Interviewer: The target is a vertebrate UBA-like domain-containing protein, with this sequence: MDELKHQVMINQFVLTAGCAADQAKQLLQAAHWQFETALSAFFQETNIPYGHHHQMVSYDRNPPV

The starting minibinder is: SRRRLKARIRRQAARTRRMLARYRRKLPGGGAVVSQLERMERRLTRANLALAEAMPELADLIMDMARRFHRILERHLEELLAQ

Predicted structure:
Amino acid sequence: MDELKHQVMINQFVLTAGCAADQAKQLLQAAHWQFETALSAFFQETNIPYGHHHQMVSYDRNPPV
Amino acid sequence: SRRRLKARIRRQAARTRRMLARYRRKLPGGGAVVSQLERMERRLTRANLALAEAMPELADLIMDMARRFHRILERHLEELLAQ
């Protein structure tokens, strides 16, 4: 049951945030499967000052499709 | 029932959209950010309605995600206002 709920949360996060499934899983795992906490982490990553890496390609594992 | 769950989902979505509309008026130059969050809200609601149809036994999880999405969007917008 918990594995099913975790898969559902990954899918919903991917669809909502538009991010890679690996990223969604990593954020949710780090957030102890708390959806609000994972979303907060996602917003903080998108608010990181741009000059941090000169570009976000290696940080963004889902290049634009 | 699926119908009842979908009505709950739509009511939460309406609350979130009203909140986003309030922040559109408050946040100078914030139209793009609010529009992005509105697109995210529509994607979440579409996905939750599909999940409600396929797996209504997950009602508590579905509603928990919808409510937490609302709260974190509001927190995010408040943080932007504080800049």

Designer: Nothing here is measured in a lab; every structure and outcome is a computed prediction.

Interviewer: Does M40E with L51W loosen the binder's hold?

Designer: Yes, the predicted hold is far weaker. In the starting binder's second helix, M40 rests against target T16 and F43, and L51 against target V8 and Q12. The mutant cannot be placed reliably. A buried charge or an oversized ring could be responsible.

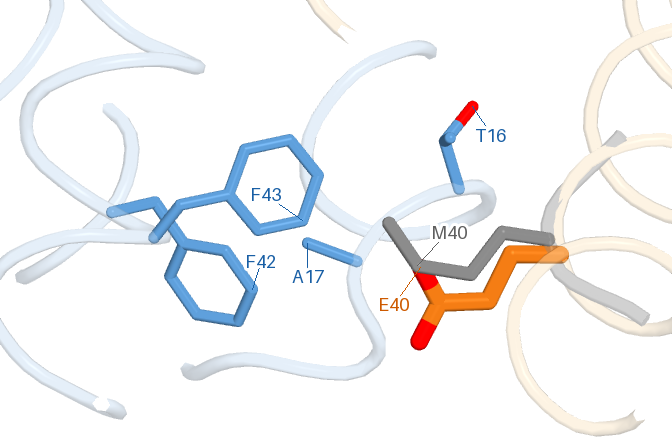
M40E overlaid on the earlier pose, with the old side chain gray, the new one orange, and target T16, A17, F42 and F43 blue. Here and below, any dashes link polar atoms that lie close in one sampled model; some don't hold up in repeat predictions, and the text doesn't count them.

Interviewer: Would it bind better or worse after A47H and H76Y?

Designer: Far worse, by prediction. Originally, A47 touches target L15 and its backbone hydrogen-bonds to target Q12, while H76, in the third helix, meets target F43. With no trustworthy pose for the mutant, neither mutation can be singled out.

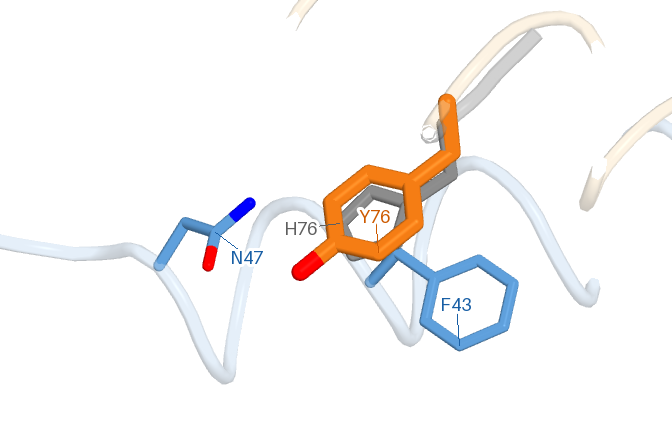
H76Y overlaid on the earlier pose, with target F43 and N47.

Interviewer: Does F69G with L73M weaken or strengthen the association?

Designer: It is predicted to weaken it. On the third helix, F69 covers target T16 and L39, and L73 meets target F43. Glycine only grazes that leucine, and methionine that phenylalanine. Lost hydrophobic packing is a plausible cause, and glycine may also destabilize the helix.

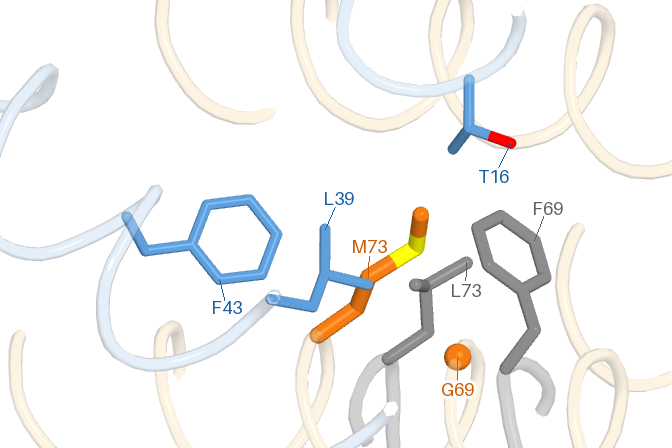
F69G and L73M, with target T16, L39 and F43.

Interviewer: With L73Y alone, is binding increased, decreased or unchanged?

Designer: About unchanged, as modelled. Tyrosine keeps the contact with target F43 and adds packing and a hydrogen bond to the backbone at target L39. However, the pose shifts, separating binder M40 from target F43 and binder I72 from target L39, so gains and losses may cancel.

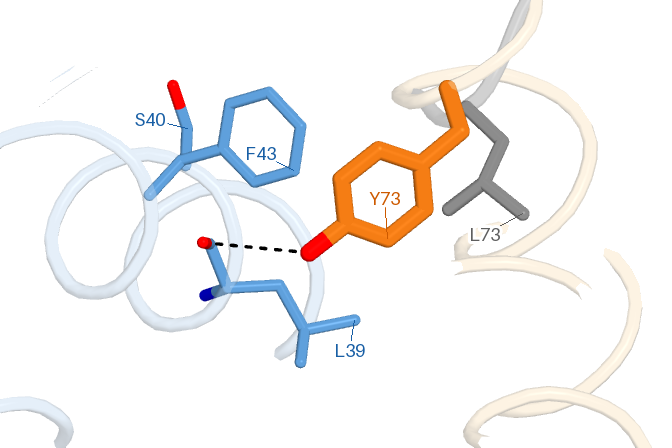
L73Y with the old binder overlaid on the new pose, beside target L39, S40 and F43.

Interviewer: Should I prioritize I72Y when choosing binders to make?

Designer: There is no particular reason to; predicted binding is similar. Third-helix I72 already lies against target E36, L39 and S40. Tyrosine also reaches target F43, and binder M40 picks up target A17, without evident benefit.

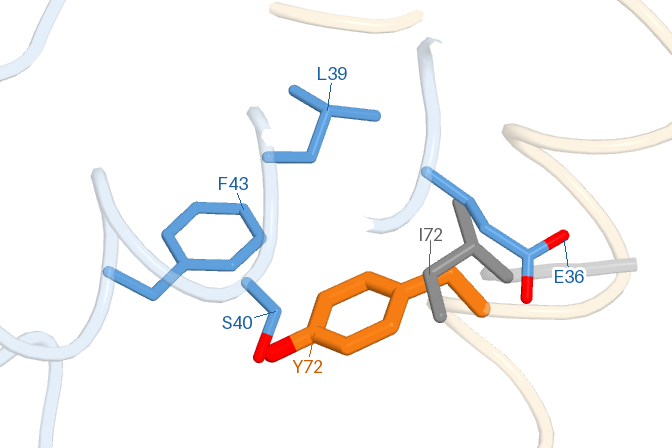
I72Y, with target E36, L39, S40 and F43.

Interviewer: Do A47Y and N48Q reduce the hold?

Designer: Yes, the computed hold drops sharply, so the start remains the running best. Both second-helix residues originally hydrogen-bond to target Q12, A47 through its backbone, and the mutant has no dependable pose. Both mutants that enlarge A47 fare badly, suggesting limited room, though each carries another mutation.

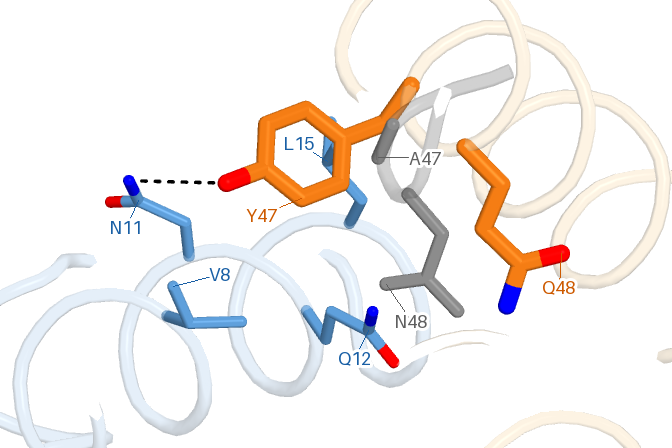
A47Y and N48Q, with target V8, N11, Q12 and L15.

Interviewer: Is binding better or worse after R68S?

Designer: Far better, in the prediction, and this becomes the running best. Third-helix R68 forms a salt bridge with target E36. Serine still touches that glutamate but gives up the bridge, and binder A47 loses target L15. These contacts don't explain the gain; perhaps the long arginine fits awkwardly here.

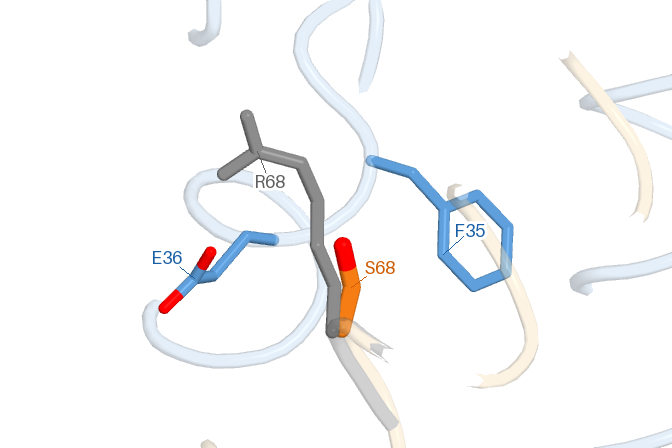
R68S with the old binder overlaid on the new pose, beside target F35 and E36.

Interviewer: Does adding A32F and R43Y weaken or strengthen the association?

Designer: Neither, as computed. On the second helix, position 32 has no lasting target contact with either side chain. R43 lies against target L15 and T16 and hydrogen-bonds to their backbone, whereas tyrosine merely brushes them and target N62. Binder L58 also loses target V8, so these contacts seem dispensable.

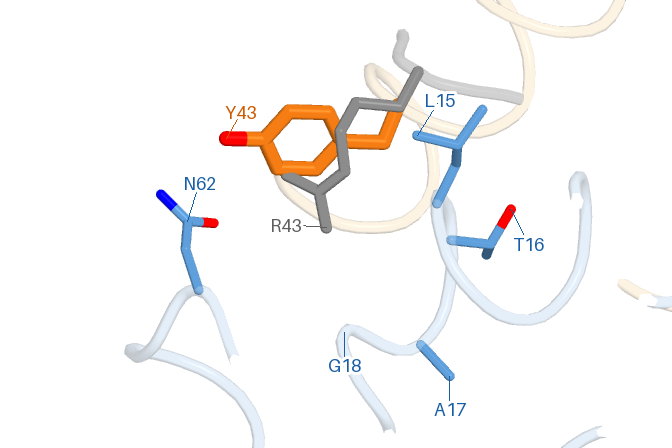
R43Y, with target L15, T16 and N62.

Interviewer: How would you classify the effect of H76F?

Designer: Predicted binding is essentially unchanged. Phenylalanine keeps histidine's contact with target F43 and extends to target I48 and P49, while binder R75 gains a salt bridge with target E36. The wider footprint brings no clear advantage.

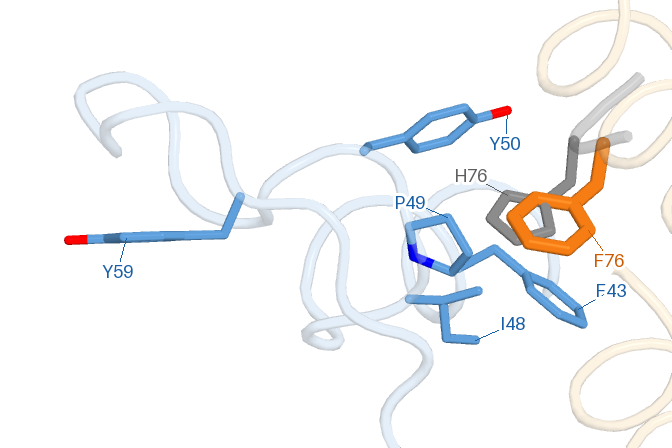
H76F, with target F43, I48 and P49.

Interviewer: Should L37W with N48L be a priority?

Designer: No, expected binding falls steeply. Second-helix L37 touches target F43, but tryptophan finds no steady partner. Leucine at 48 still meets target Q12, yet its side chain cannot make asparagine's hydrogen bond, and the pose shifts. Either loss could matter.

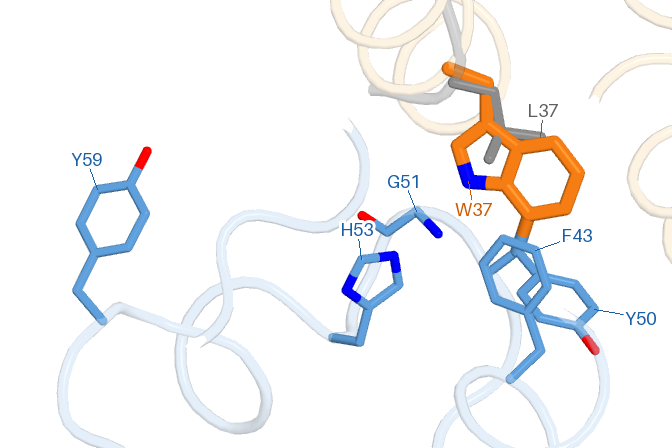
L37W, with target F43, Y50 and Y59.

Interviewer: Does I72Q reduce the binder's hold?

Designer: No, the modelled hold is about the same. Glutamine stays against target E36, L39 and S40 and hydrogen-bonds to the glutamate, while losing the contact with target F43 that isoleucine has in the running best. This position apparently accepts a polar side chain.

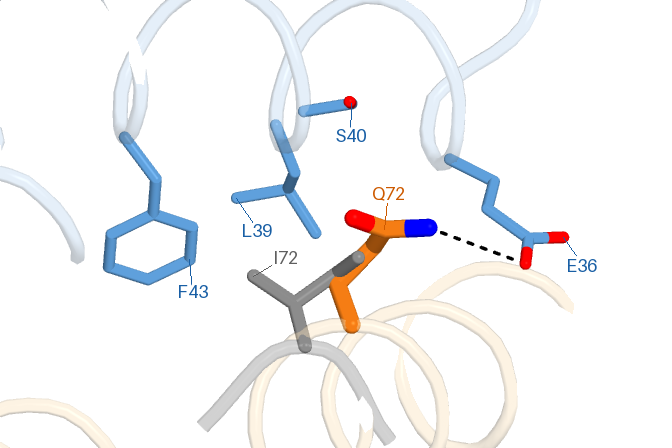
I72Q, with target E36, L39, S40 and F43.

Interviewer: Would it bind better or worse with L61K?

Designer: Much worse, the prediction says. Third-helix L61 nestles against target K5, V8 and M9, whereas lysine only skims the methionine. New contacts from binder V33 to target P49 and binder A47 to target L15 don't compensate. A positive charge probably suits this greasy patch poorly, especially beside the target's own lysine.

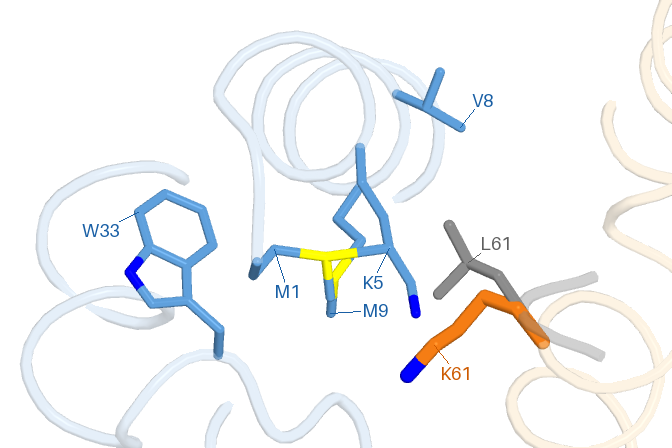
L61K, with target K5, V8 and M9.

Interviewer: Do L44G and I72A weaken or strengthen the association?

Designer: They strengthen the predicted association, and both join R68S in the running best. Second-helix position 44 trades packing against target T16 for a backbone hydrogen bond to target Q12. Alanine at 72 keeps target L39 and F43 but releases E36 and S40. Binder A47 regains target L15, binder S68 reaches target F35, and binder R75 pairs with target E36, although binder L51 leaves target Q12. Smaller side chains may let the helices settle closer, but neither mutation can be credited alone.

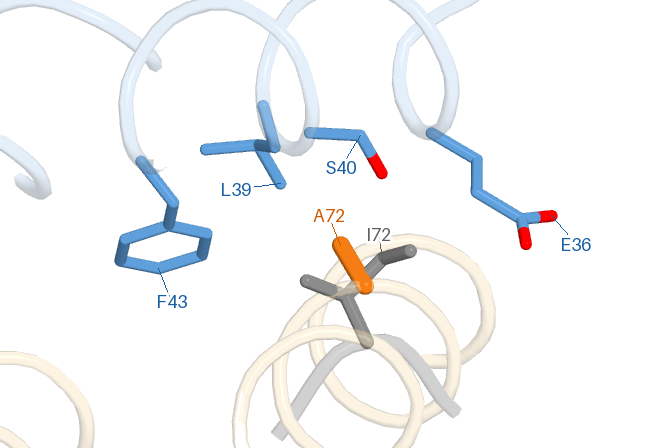
I72A, with target E36, L39, S40 and F43.

Interviewer: Is binding increased, decreased or unchanged by L37F with F69V?

Designer: Roughly unchanged, by prediction. Phenylalanine at 37 meets target F43 as leucine does. Valine at 69 keeps target L39 but loses T16, and binder E79 gains a hydrogen bond to target Q44. Position 69 seems not to require a ring in this setting.

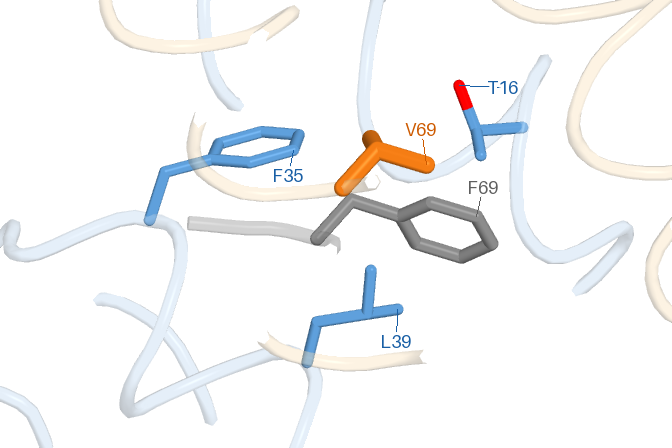
F69V, with target T16, F35 and L39.

Interviewer: Should I prioritize L27V with F69H?

Designer: Not especially; computed binding stays level. Loop position 27 loses a faint touch on target Y50, and histidine at 69 retains only target L39. Binder M40 gains target F42, and binder R43 forms a salt bridge with target D60. The backbone bond to target Q12 passes from binder G44 to A47, and binder L58 loses target K5.

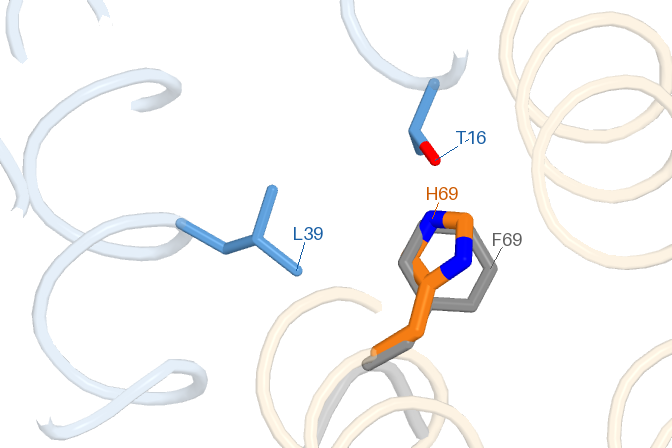
F69H, with target T16 and L39.

Interviewer: Do L27R and Q83E loosen the hold?

Designer: No, the predicted hold is much the same. Both binder residues lie in loops and only brush target Y50, and neither replacement makes a stable contact. Binder H76 picks up target N47. Charges are probably tolerated because these positions are peripheral.

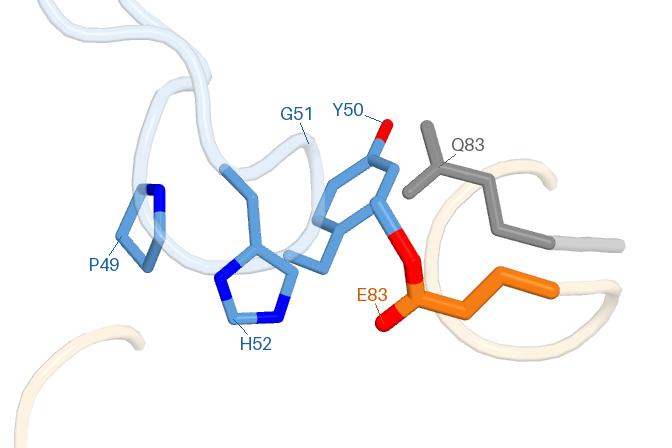
Q83E, with target P49, Y50, G51 and H52.

Interviewer: Would binding be better or worse after R43V and R75Q?

Designer: Neither; it is expected to be similar. Valine touches target L15 but loses arginine's hydrogen bonds to the target backbone. On the third helix, glutamine keeps the hydrogen bond to target S40 without the salt bridge to target E36. Binder M40 and A47 lose target A17 and L15, respectively. Neither arginine looks essential.

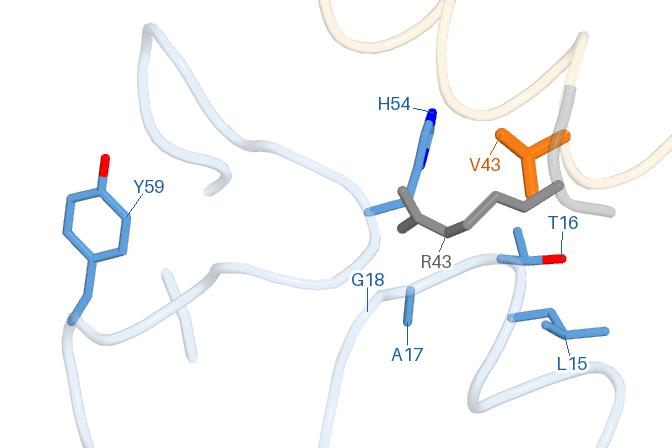
R43V, with target L15, T16, A17 and G18.

Interviewer: Does R43F with L61Y weaken or strengthen the association?

Designer: It does neither, as modelled. Phenylalanine gives up arginine's hydrogen bonds and scarcely reaches target L15. Tyrosine preserves the packing against target K5, V8 and M9 and hydrogen-bonds to that lysine's backbone. Binder L51 gains target Q12 and binder A72 gains target E36, while binder G44 loses its hydrogen bond. Preserved packing may be why position 61 tolerates tyrosine but not lysine.

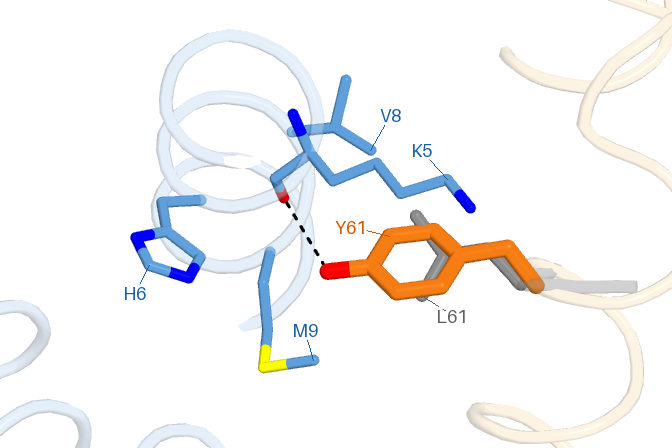
L61Y with the old binder overlaid on the new pose, beside target K5, V8 and M9.

Interviewer: How would you classify G29A with E79F?

Designer: Predicted binding is about unchanged. Loop position 29 goes from grazing target Y50 to bonding with it through the binder's backbone. Third-helix position 79 loses a slight contact with target Q44, and binder H76 gains target N47. These changes at the rim seem to matter little.

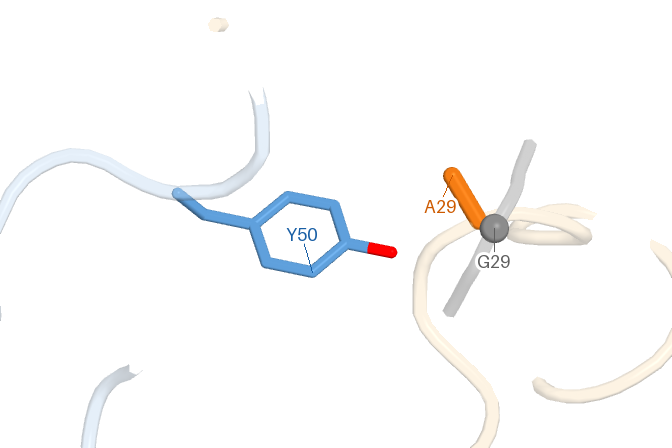
G29A, with target Y50.

Interviewer: Which design is best overall?

Designer: The one carrying L44G, R68S and I72A, which is predicted to bind far better than the start, with a confidently modelled interface: SRRRLKARIRRQAARTRRMLARYRRKLPGGGAVVSQLERMERRGTRANLALAEAMPELADLIMDMARSFHRALERHLEELLAQ

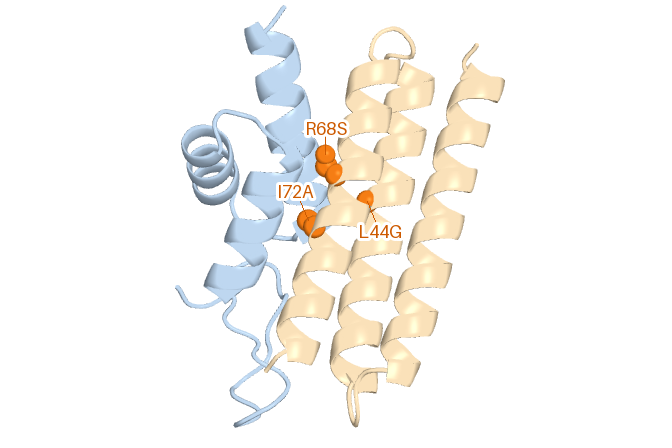
The whole final complex, with the target pale blue, the binder pale orange, and side chains that differ from the start as orange spheres.

Interviewer: What does this target want from a binder?

Designer: The predictions favor a largely hydrophobic face against the target's helices. Binder position 61 needs to cover target K5, V8 and M9, as leucine or tyrosine does, with binder L51 and M65 packing nearby. Binder L37, M40, L73 and H76 gather around target F43. At binder position 69, phenylalanine, valine or histidine can maintain contact with target L39. Binder N48 supplies a hydrogen bond to target Q12 that looks worth keeping, though that evidence comes from double mutants.

They also favor small side chains on the binder: serine over arginine at 68, and glycine at 44 together with alanine at 72. Extra hydrogen bonds, salt bridges and rim contacts do not reliably help. Avoid lysine at 61 and, less certainly because the mutations come in pairs, charge at 40, bulky rings at 47, tryptophan at 37 or 51, and glycine at 69.